Client: The target is a putative quinol monooxygenase from Sphingomonadaceae: MPDLQHGSIATLIEFTVDVARLDEFLAYMAEVAPGTRSFAGNLGFWTYADPENPAHVVHHVAWDSLASQLRYMEWRESTGVFDMIRSFIIEGPQLTYWQLTDIY

The starting nanobody is: QVQLVESGGGLVQAGGSLRLSCAASGFTLSRLVVYWYRQAPGKEREWVAAIIVGSGRTEYADSVKGRFTISRDNAKNTVYLQMNSLKPEDTAVYYCYVYDFRSYWGQGTQVTVSA

The predicted pose of the binder on its target:
Amino acid sequence: MPDLQHGSIATLIEFTVDVARLDEFLAYMAEVAPGTRSFAGNLGFWTYADPENPAHVVHHVAWDSLASQLRYMEWRESTGVFDMIRSFIIEGPQLTYWQLTDIY
Amino acid sequence: QVQLVESGGGLVQAGGSLRLSCAASGFTLSRLVVYWYRQAPGKEREWVAAIIVGSGRTEYADSVKGRFTISRDNAKNTVYLQMNSLKPEDTAVYYCYVYDFRSYWGQGTQVTVSA
Repeated sequence: MPDLQHGSIATLIEFTVDVARLDEFLAYMAEVAPGTRSFAGNLGFWTYADPENPAHVVHHVAWDSLASQLRYMEWRESTGVFDMIRSFIIEGPQLTYWQLTDIY
Repeated sequence: QVQLVESGGGLVQAGGSLRLSCAASGFTLSRLVVYWYRQAPGKEREWVAAIIVGSGRTEYADSVKGRFTISRDNAKNTVYLQMNSLKPEDTAVYYCYVYDFRSYWGQGTQVTVSA
């Protein structure tokens, strides 16, 4: 499995979930996140929370190529996981795509 | 509200060139990846090229490497697919595709390459 390196792809997804459902969201993420980490071409999955608002989160997903990321997105669309995640969101999401240039 | 519109398809002889455009409205492409797909009659849709629109990093399927070039004009919120050295097997409907936590497809533009 290739490691993070120059040219790896990063997707950052920023959103806020319904605070009343935050525990449910976190339980769902614990259920589905292993599938992301085991998907061919995945290089990592990190989650971040705003310390002032734990319902405001960023997901950082790394891929070895745009083709791998595309196959992953198609899979999650077909299984309904992304529909379930959307059901928790009250603000956003905003996606941005990046290329890793240097690791220090 | 959100739209992707392809243009530039047509009929061309083998060995010729075409330039496709994918113009977006309702979102800013420079934060996203644009993928080009194609679908030949009786075949499944296949990926051909991708660009991280902000950085300009590109990837290509092996079947088009060296012949197709994807580029962008961020001021026009538009991505292009330059197709050179066209072959009859490139005949297909070409689609642009964007993922922004939902899938967005253009309506497609027909490319026909005659022998």

Consultant: All structures and outcomes here are computed predictions, untested by experiment.

Client: With each chain numbered sequentially, binder R57 touches target G7, I9 and Q99, hydrogen-bonding to G7's backbone. Is R to Y at position 57 harmful or helpful?

Consultant: Neither, the predictions suggest, so the starting design remains the current lead. Tyrosine trades target G7 for L66, and that packing may offset the lost bond.

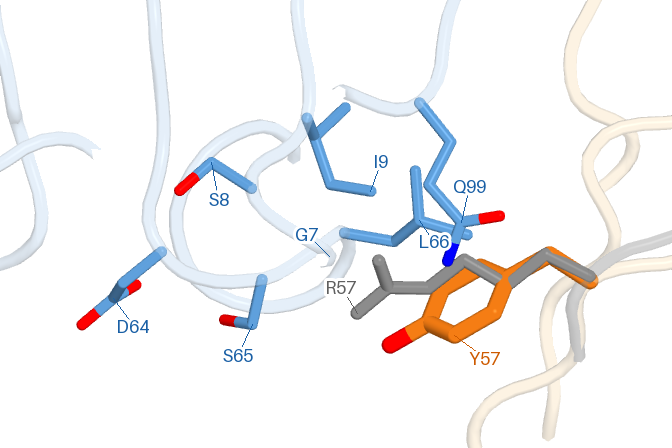
R to Y at position 57 (old side chain gray, new orange), near target G7, I9, L66 and Q99 (blue). The close-ups each come from a single predicted structure, whose polar contacts are dashed; the description keeps to bonds found in a majority of the models.

Client: Binder Y99 lies against target M73, E77, F82 and L95, hydrogen-bonding to E77. Is Y to G at position 99 a gain or a loss?

Consultant: A large predicted loss. Only a backbone bond to target Y97 survives, and removing the ring probably leaves a hydrophobic surface uncovered.

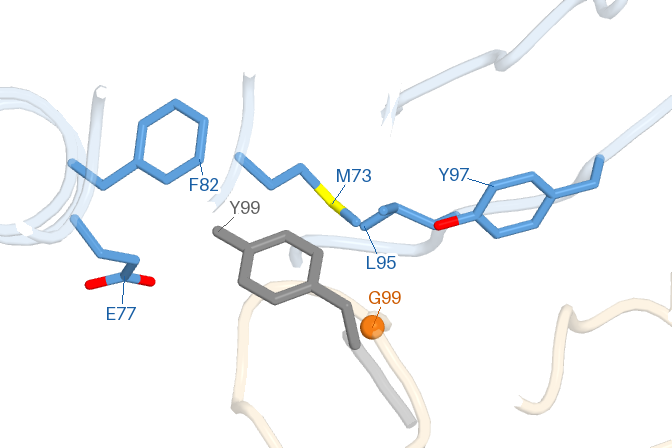
Y to G at position 99, near target M73, E77 and F82.

Client: Binder F101 nestles among target F82, I85, R86, P93 and L95. How does F to Y at position 101 fare?

Consultant: Worse, as modelled. Tyrosine reaches target I13 and I89 but leaves F82. Its hydroxyl may suit this largely nonpolar pocket poorly.

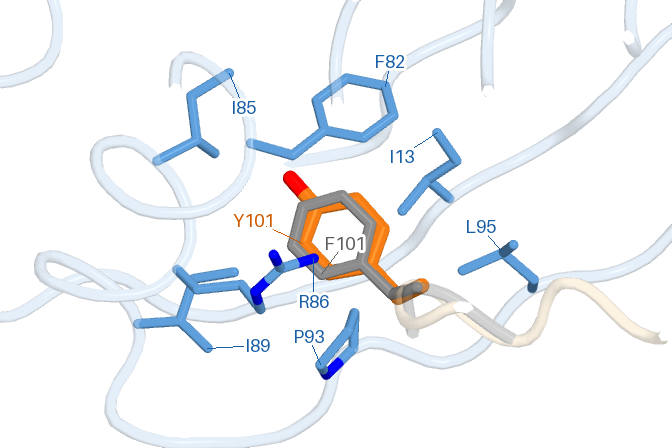
F to Y at position 101, near target I13, F82 and I89.

Client: Is weaker binding expected from R to N at position 57, beside target G7, I9 and Q99, plus F to E at position 101, in that pocket?

Consultant: Yes, weaker binding is predicted. Asparagine bonds to target Q99, while glutamate loses F82, I85 and L95. Charge in a greasy pocket is a plausible cause, though the changes come together.

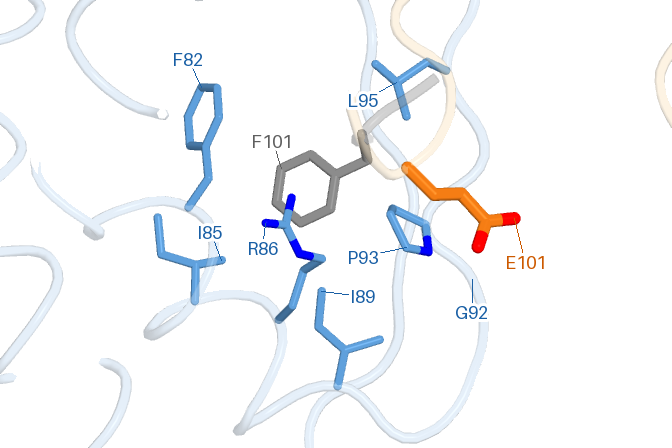
F to E at position 101, near target F82, R86 and P93.

Client: Binder Y99 and F101 both touch target F82 and L95. Is Y to P at position 99 with F to L at position 101 harmful or helpful?

Consultant: Harmful, by prediction. Proline touches only target M73 and lacks the amide hydrogen for backbone bonding. Leucine keeps target F82, R86 and P93, but the smaller pair probably covers too little.

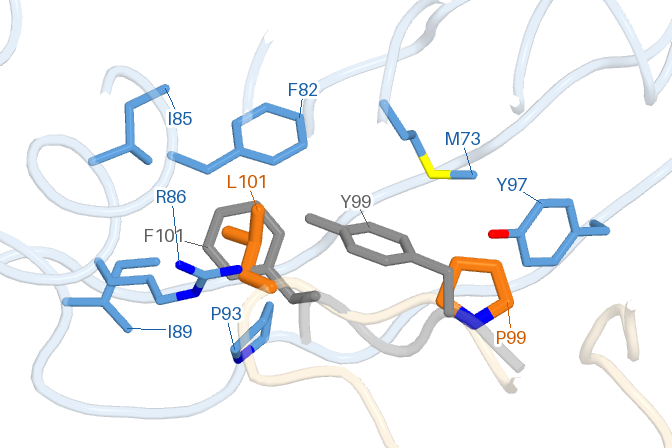
Y to P at position 99 and F to L at position 101, near target M73 and F82.

Client: In CDR2, binder I52 contacts target L66 and Y97. Is I to L at position 52 a gain or a loss?

Consultant: A predicted gain, making this the current lead. Leucine touches target L66 and Q99, and binder Y35 gains packing and a backbone bond with L66. Leucine's different branching may let its neighbors settle better.

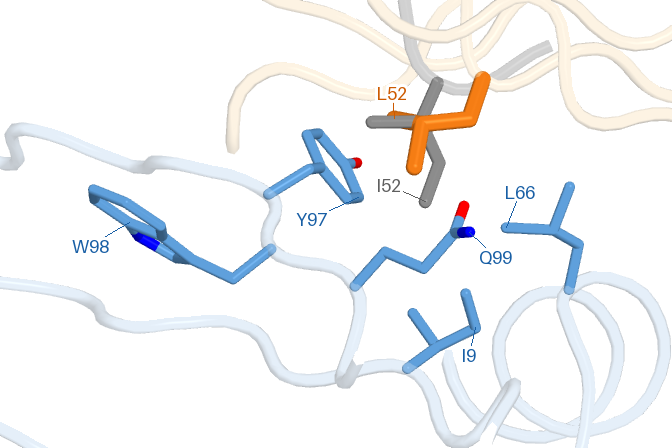
I to L at position 52, near target L66, Y97 and Q99.

Client: Binder E59 bonds to the backbone of target L66 and A67, while binder Y99 covers M73 and F82. How does E to M at position 59 with Y to L at position 99 fare?

Consultant: Far worse in the prediction, which cannot place the binder reliably, so new contacts are unknown. Losing side-chain hydrogen bonds at two anchors may be responsible.

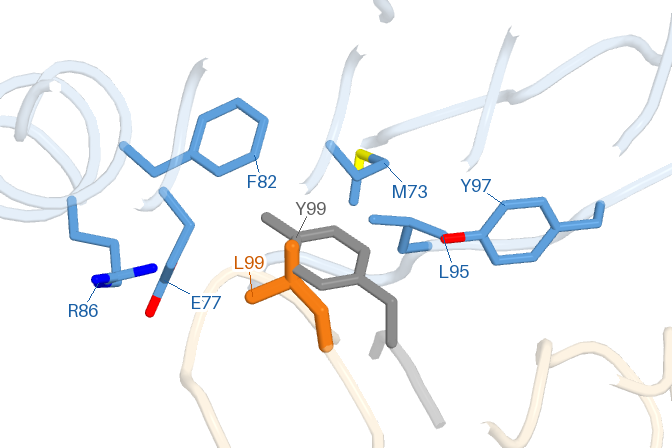
Y to L at position 99, near target M73, E77 and F82.

Client: Binder Y97 rests on target L70, and binder D100 grazes L95. Is weaker binding predicted for Y to H at position 97 with D to E at position 100?

Consultant: Yes, weaker binding is expected. Histidine hardly reaches L70, glutamate still grazes L95, and binder Y35 loses its backbone bond. Looser packing on the target helix may contribute.

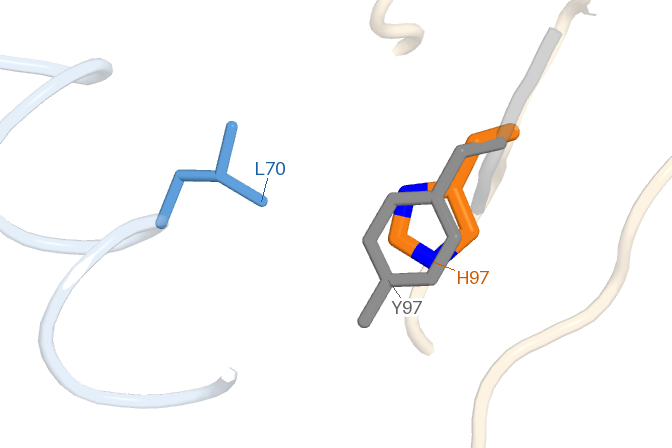
Y to H at position 97, near target L70.

Client: Binder R31 now skims target T96 and Y97, and binder S55 bonds to Q99. Is R to N at position 31 with S to N at position 55 harmful or helpful?

Consultant: Helpful, as computed, and both join the current lead. The asparagines make little contact, but binder R57 gains a bond to target Q99 and binder F101 regains F82, so the benefit may be indirect.

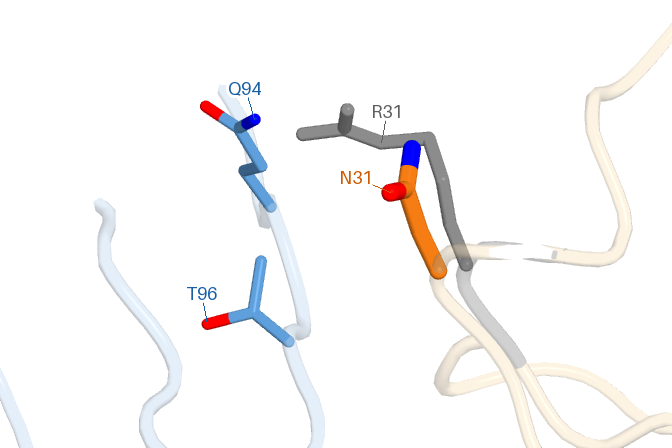
R to N at position 31, near target Q94 and T96.

Client: Binder Y99 bonds to target E77, and binder F101 contacts I13, F82, R86 and P93. Is Y to V at position 99 with F to M at position 101 a gain or a loss?

Consultant: A modelled loss. Valine keeps target M73 and L95 but misses E77 and F82, while methionine only brushes P93 and Q94. Neither seems to replace a ring.

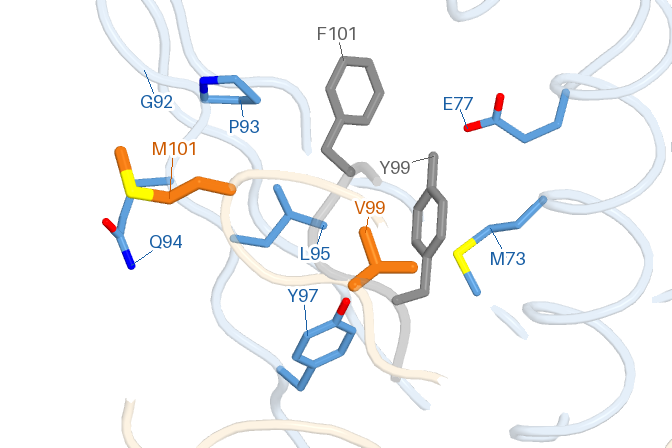
Y to V at position 99 and F to M at position 101, near target M73 and P93.

Client: Binder S30 has no stable contact, and binder L52 lightly touches target I9, L66, Y97 and Q99. How does S to D at position 30 with L to I at position 52 fare?

Consultant: Far worse, by prediction. Aspartate makes no lasting contact, and isoleucine rests against target L66 and Y97. Undoing the earlier gain probably contributes, but the contacts don't explain so large a drop.

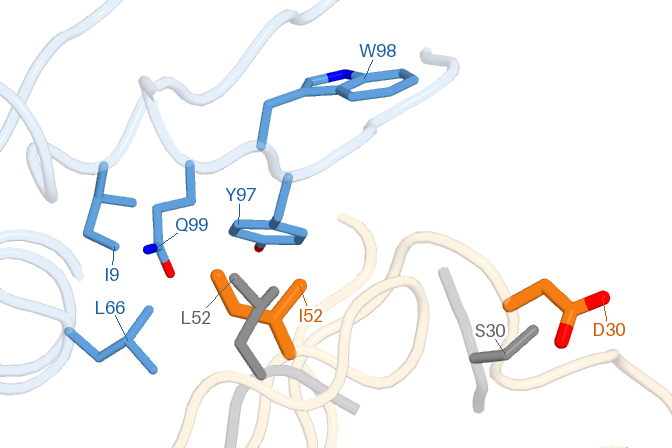
S to D at position 30 and L to I at position 52, with target L66 and Y97.

Client: Binder D100 only grazes target L95. Is D to N at position 100 expected to weaken binding?

Consultant: Yes, the variant is predicted to bind less well than the current lead. Asparagine grazes L95 too, but binder Y99 loses target E77 and binder F101 loses F82. Aspartate may help position those CDR3 rings.

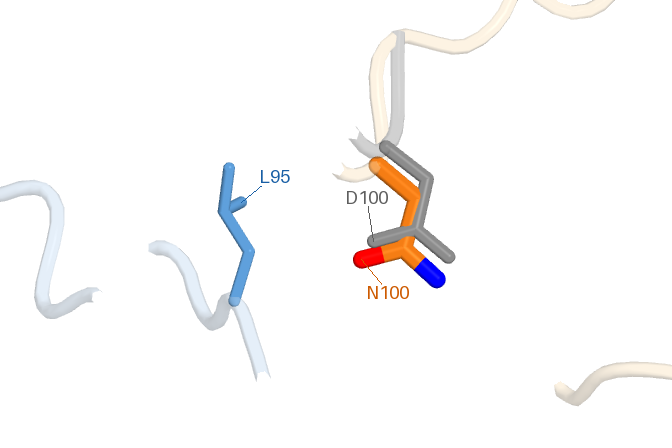
D to N at position 100, near target L95.

Client: Binder Y35 touches target L66 and L70, and binder R57 touches G7, I9 and Q99. Is Y to F at position 35 with R to S at position 57 harmful or helpful?

Consultant: Neither, as modelled, so the current lead stays. Phenylalanine keeps L70 and serine bonds to Q99. New Q99 contacts from binder L52 and N55 may offset the lost bonds to the target backbone.

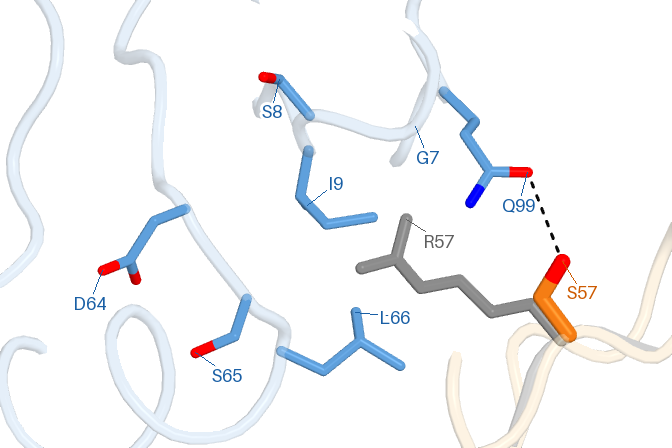
R to S at position 57, near target G7, I9 and Q99.

Client: Binder L52 skims target L66 and its neighbors, while binder F101 fills the pocket. Is L to E at position 52 with F to Y at position 101 a gain or a loss?

Consultant: A large computed loss. Glutamate makes only glancing contacts, tyrosine loses target I13 and F82, and binder Y99 loses its E77 bond. Both sites probably disfavor added polarity.

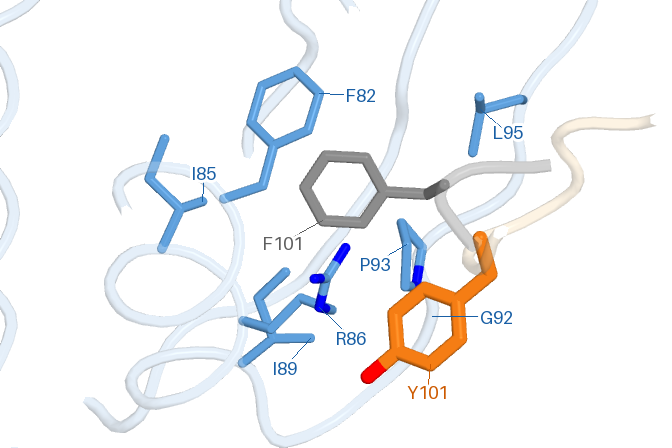
F to Y at position 101, near target F82, R86 and P93.

Client: In CDR1, binder V33 sits against target L66 and Y97. How does V to Y at position 33 fare?

Consultant: Far worse in the prediction. Tyrosine keeps those partners, but binder E59 loses target S65 and A67, and binder Y97 loses L70. The bulky ring may wedge the surfaces apart.

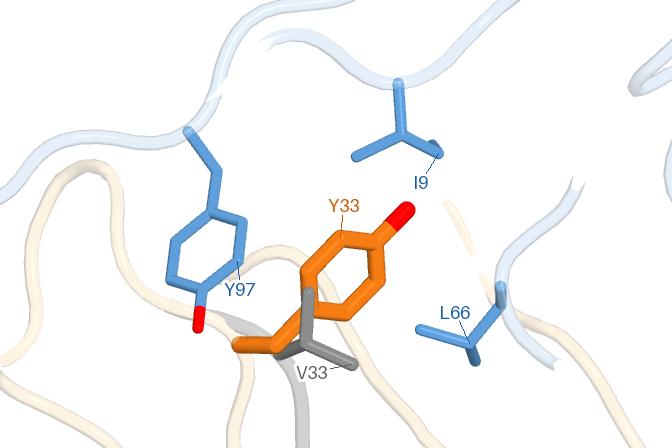
V to Y at position 33, near target I9, L66 and Y97.

Client: Binder N55 brushes target Q99, and binder F101 reaches I13 and F82. Is weaker binding expected from N to D at position 55 with F to N at position 101?

Consultant: Yes, much weaker binding is predicted. Aspartate bonds to Q99, but asparagine loses I13 and F82. The underfilled pocket likely outweighs the new bond.

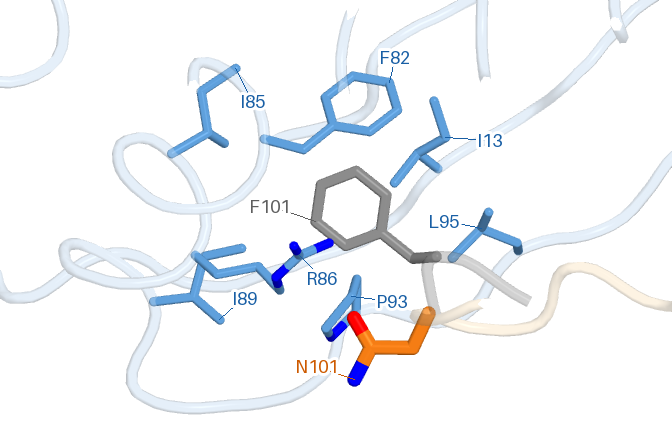
F to N at position 101, near target I13, F82 and P93.

Client: Binder N31 hardly reaches target Y97, and binder R57 bonds to G7 and Q99. Is N to L at position 31 with R to H at position 57 harmful or helpful?

Consultant: Helpful, the predictions suggest, and both enter the current lead. Leucine lies against target T96 and W98 and pairs backbones with target Y97. Histidine contacts target L66 and bonds to Q99. The pair probably grips this strand better, though neither earns the credit alone.

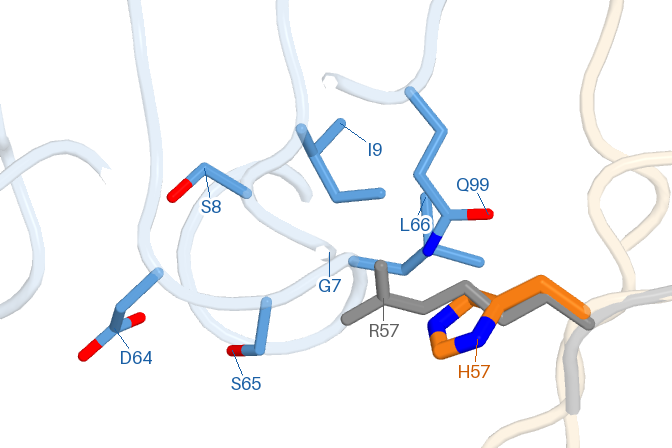
R to H at position 57, near target L66 and Q99.

Client: Binder F101 now contacts target I13, F82, I85, R86 and P93. Is F to L at position 101 a gain or a loss?

Consultant: A predicted loss. Leucine keeps the backbone bond to target R86 but packs against only P93 and L95, and binder L31 loses its strand contacts. Leucine seems too small.

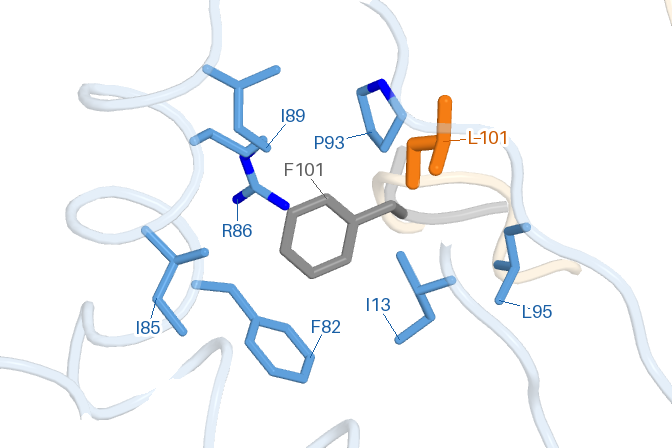
F to L at position 101, near target F82, P93 and L95.

Client: How does D to V at position 100, beside target L95, fare with F to M at position 101, in the same pocket?

Consultant: Far worse, as computed. Valine grazes L95, while methionine touches target I13, F82, P93 and L95 but loses I85. Contacts hardly explain the size of the drop; altered loop shape might.

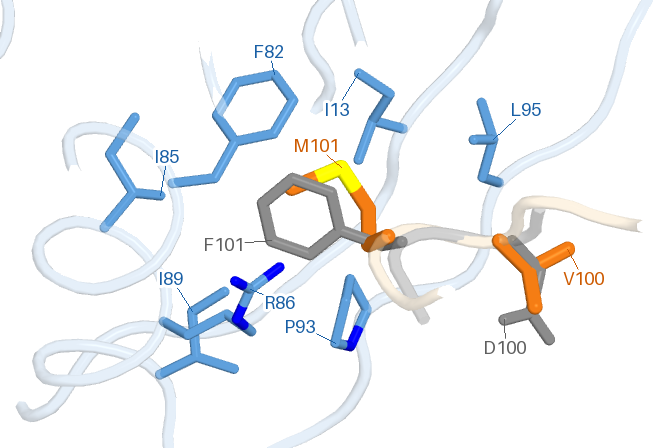
D to V at position 100 and F to M at position 101, near target F82 and L95.

Client: Which variant is best overall?

Consultant: The one carrying L31, L52, N55 and H57, predicted to be far better than the start: QVQLVESGGGLVQAGGSLRLSCAASGFTLSLLVVYWYRQAPGKEREWVAAILVGNGHTEYADSVKGRFTISRDNAKNTVYLQMNSLKPEDTAVYYCYVYDFRSYWGQGTQVTVSA

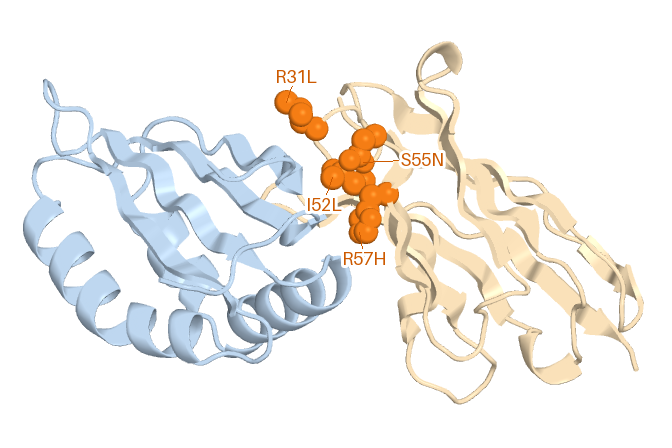
The final complex, with target pale blue, binder pale orange and changed side chains as orange spheres.

Client: What does this target want from a binder?

Consultant: The predictions favor two aromatic anchors in CDR3: Y99 across target M73, E77, F82 and L95, and F101 in the pocket by I13, F82 and P93, with binder D100 between them.

Along the target helix, they favor keeping a small binder V33 against L66, binder Y35, Y37 and W47 around L70, and binder E59 bonding to the backbone, though Y37 and W47 are never varied. Along the target strand from T96 to Q99, they favor leucine at binder position 52, and L31 together with H57. Position 57 appears fairly tolerant.

They disfavor shrinking either anchor, adding polarity at position 101, replacing D100, and putting a bulky ring at position 33.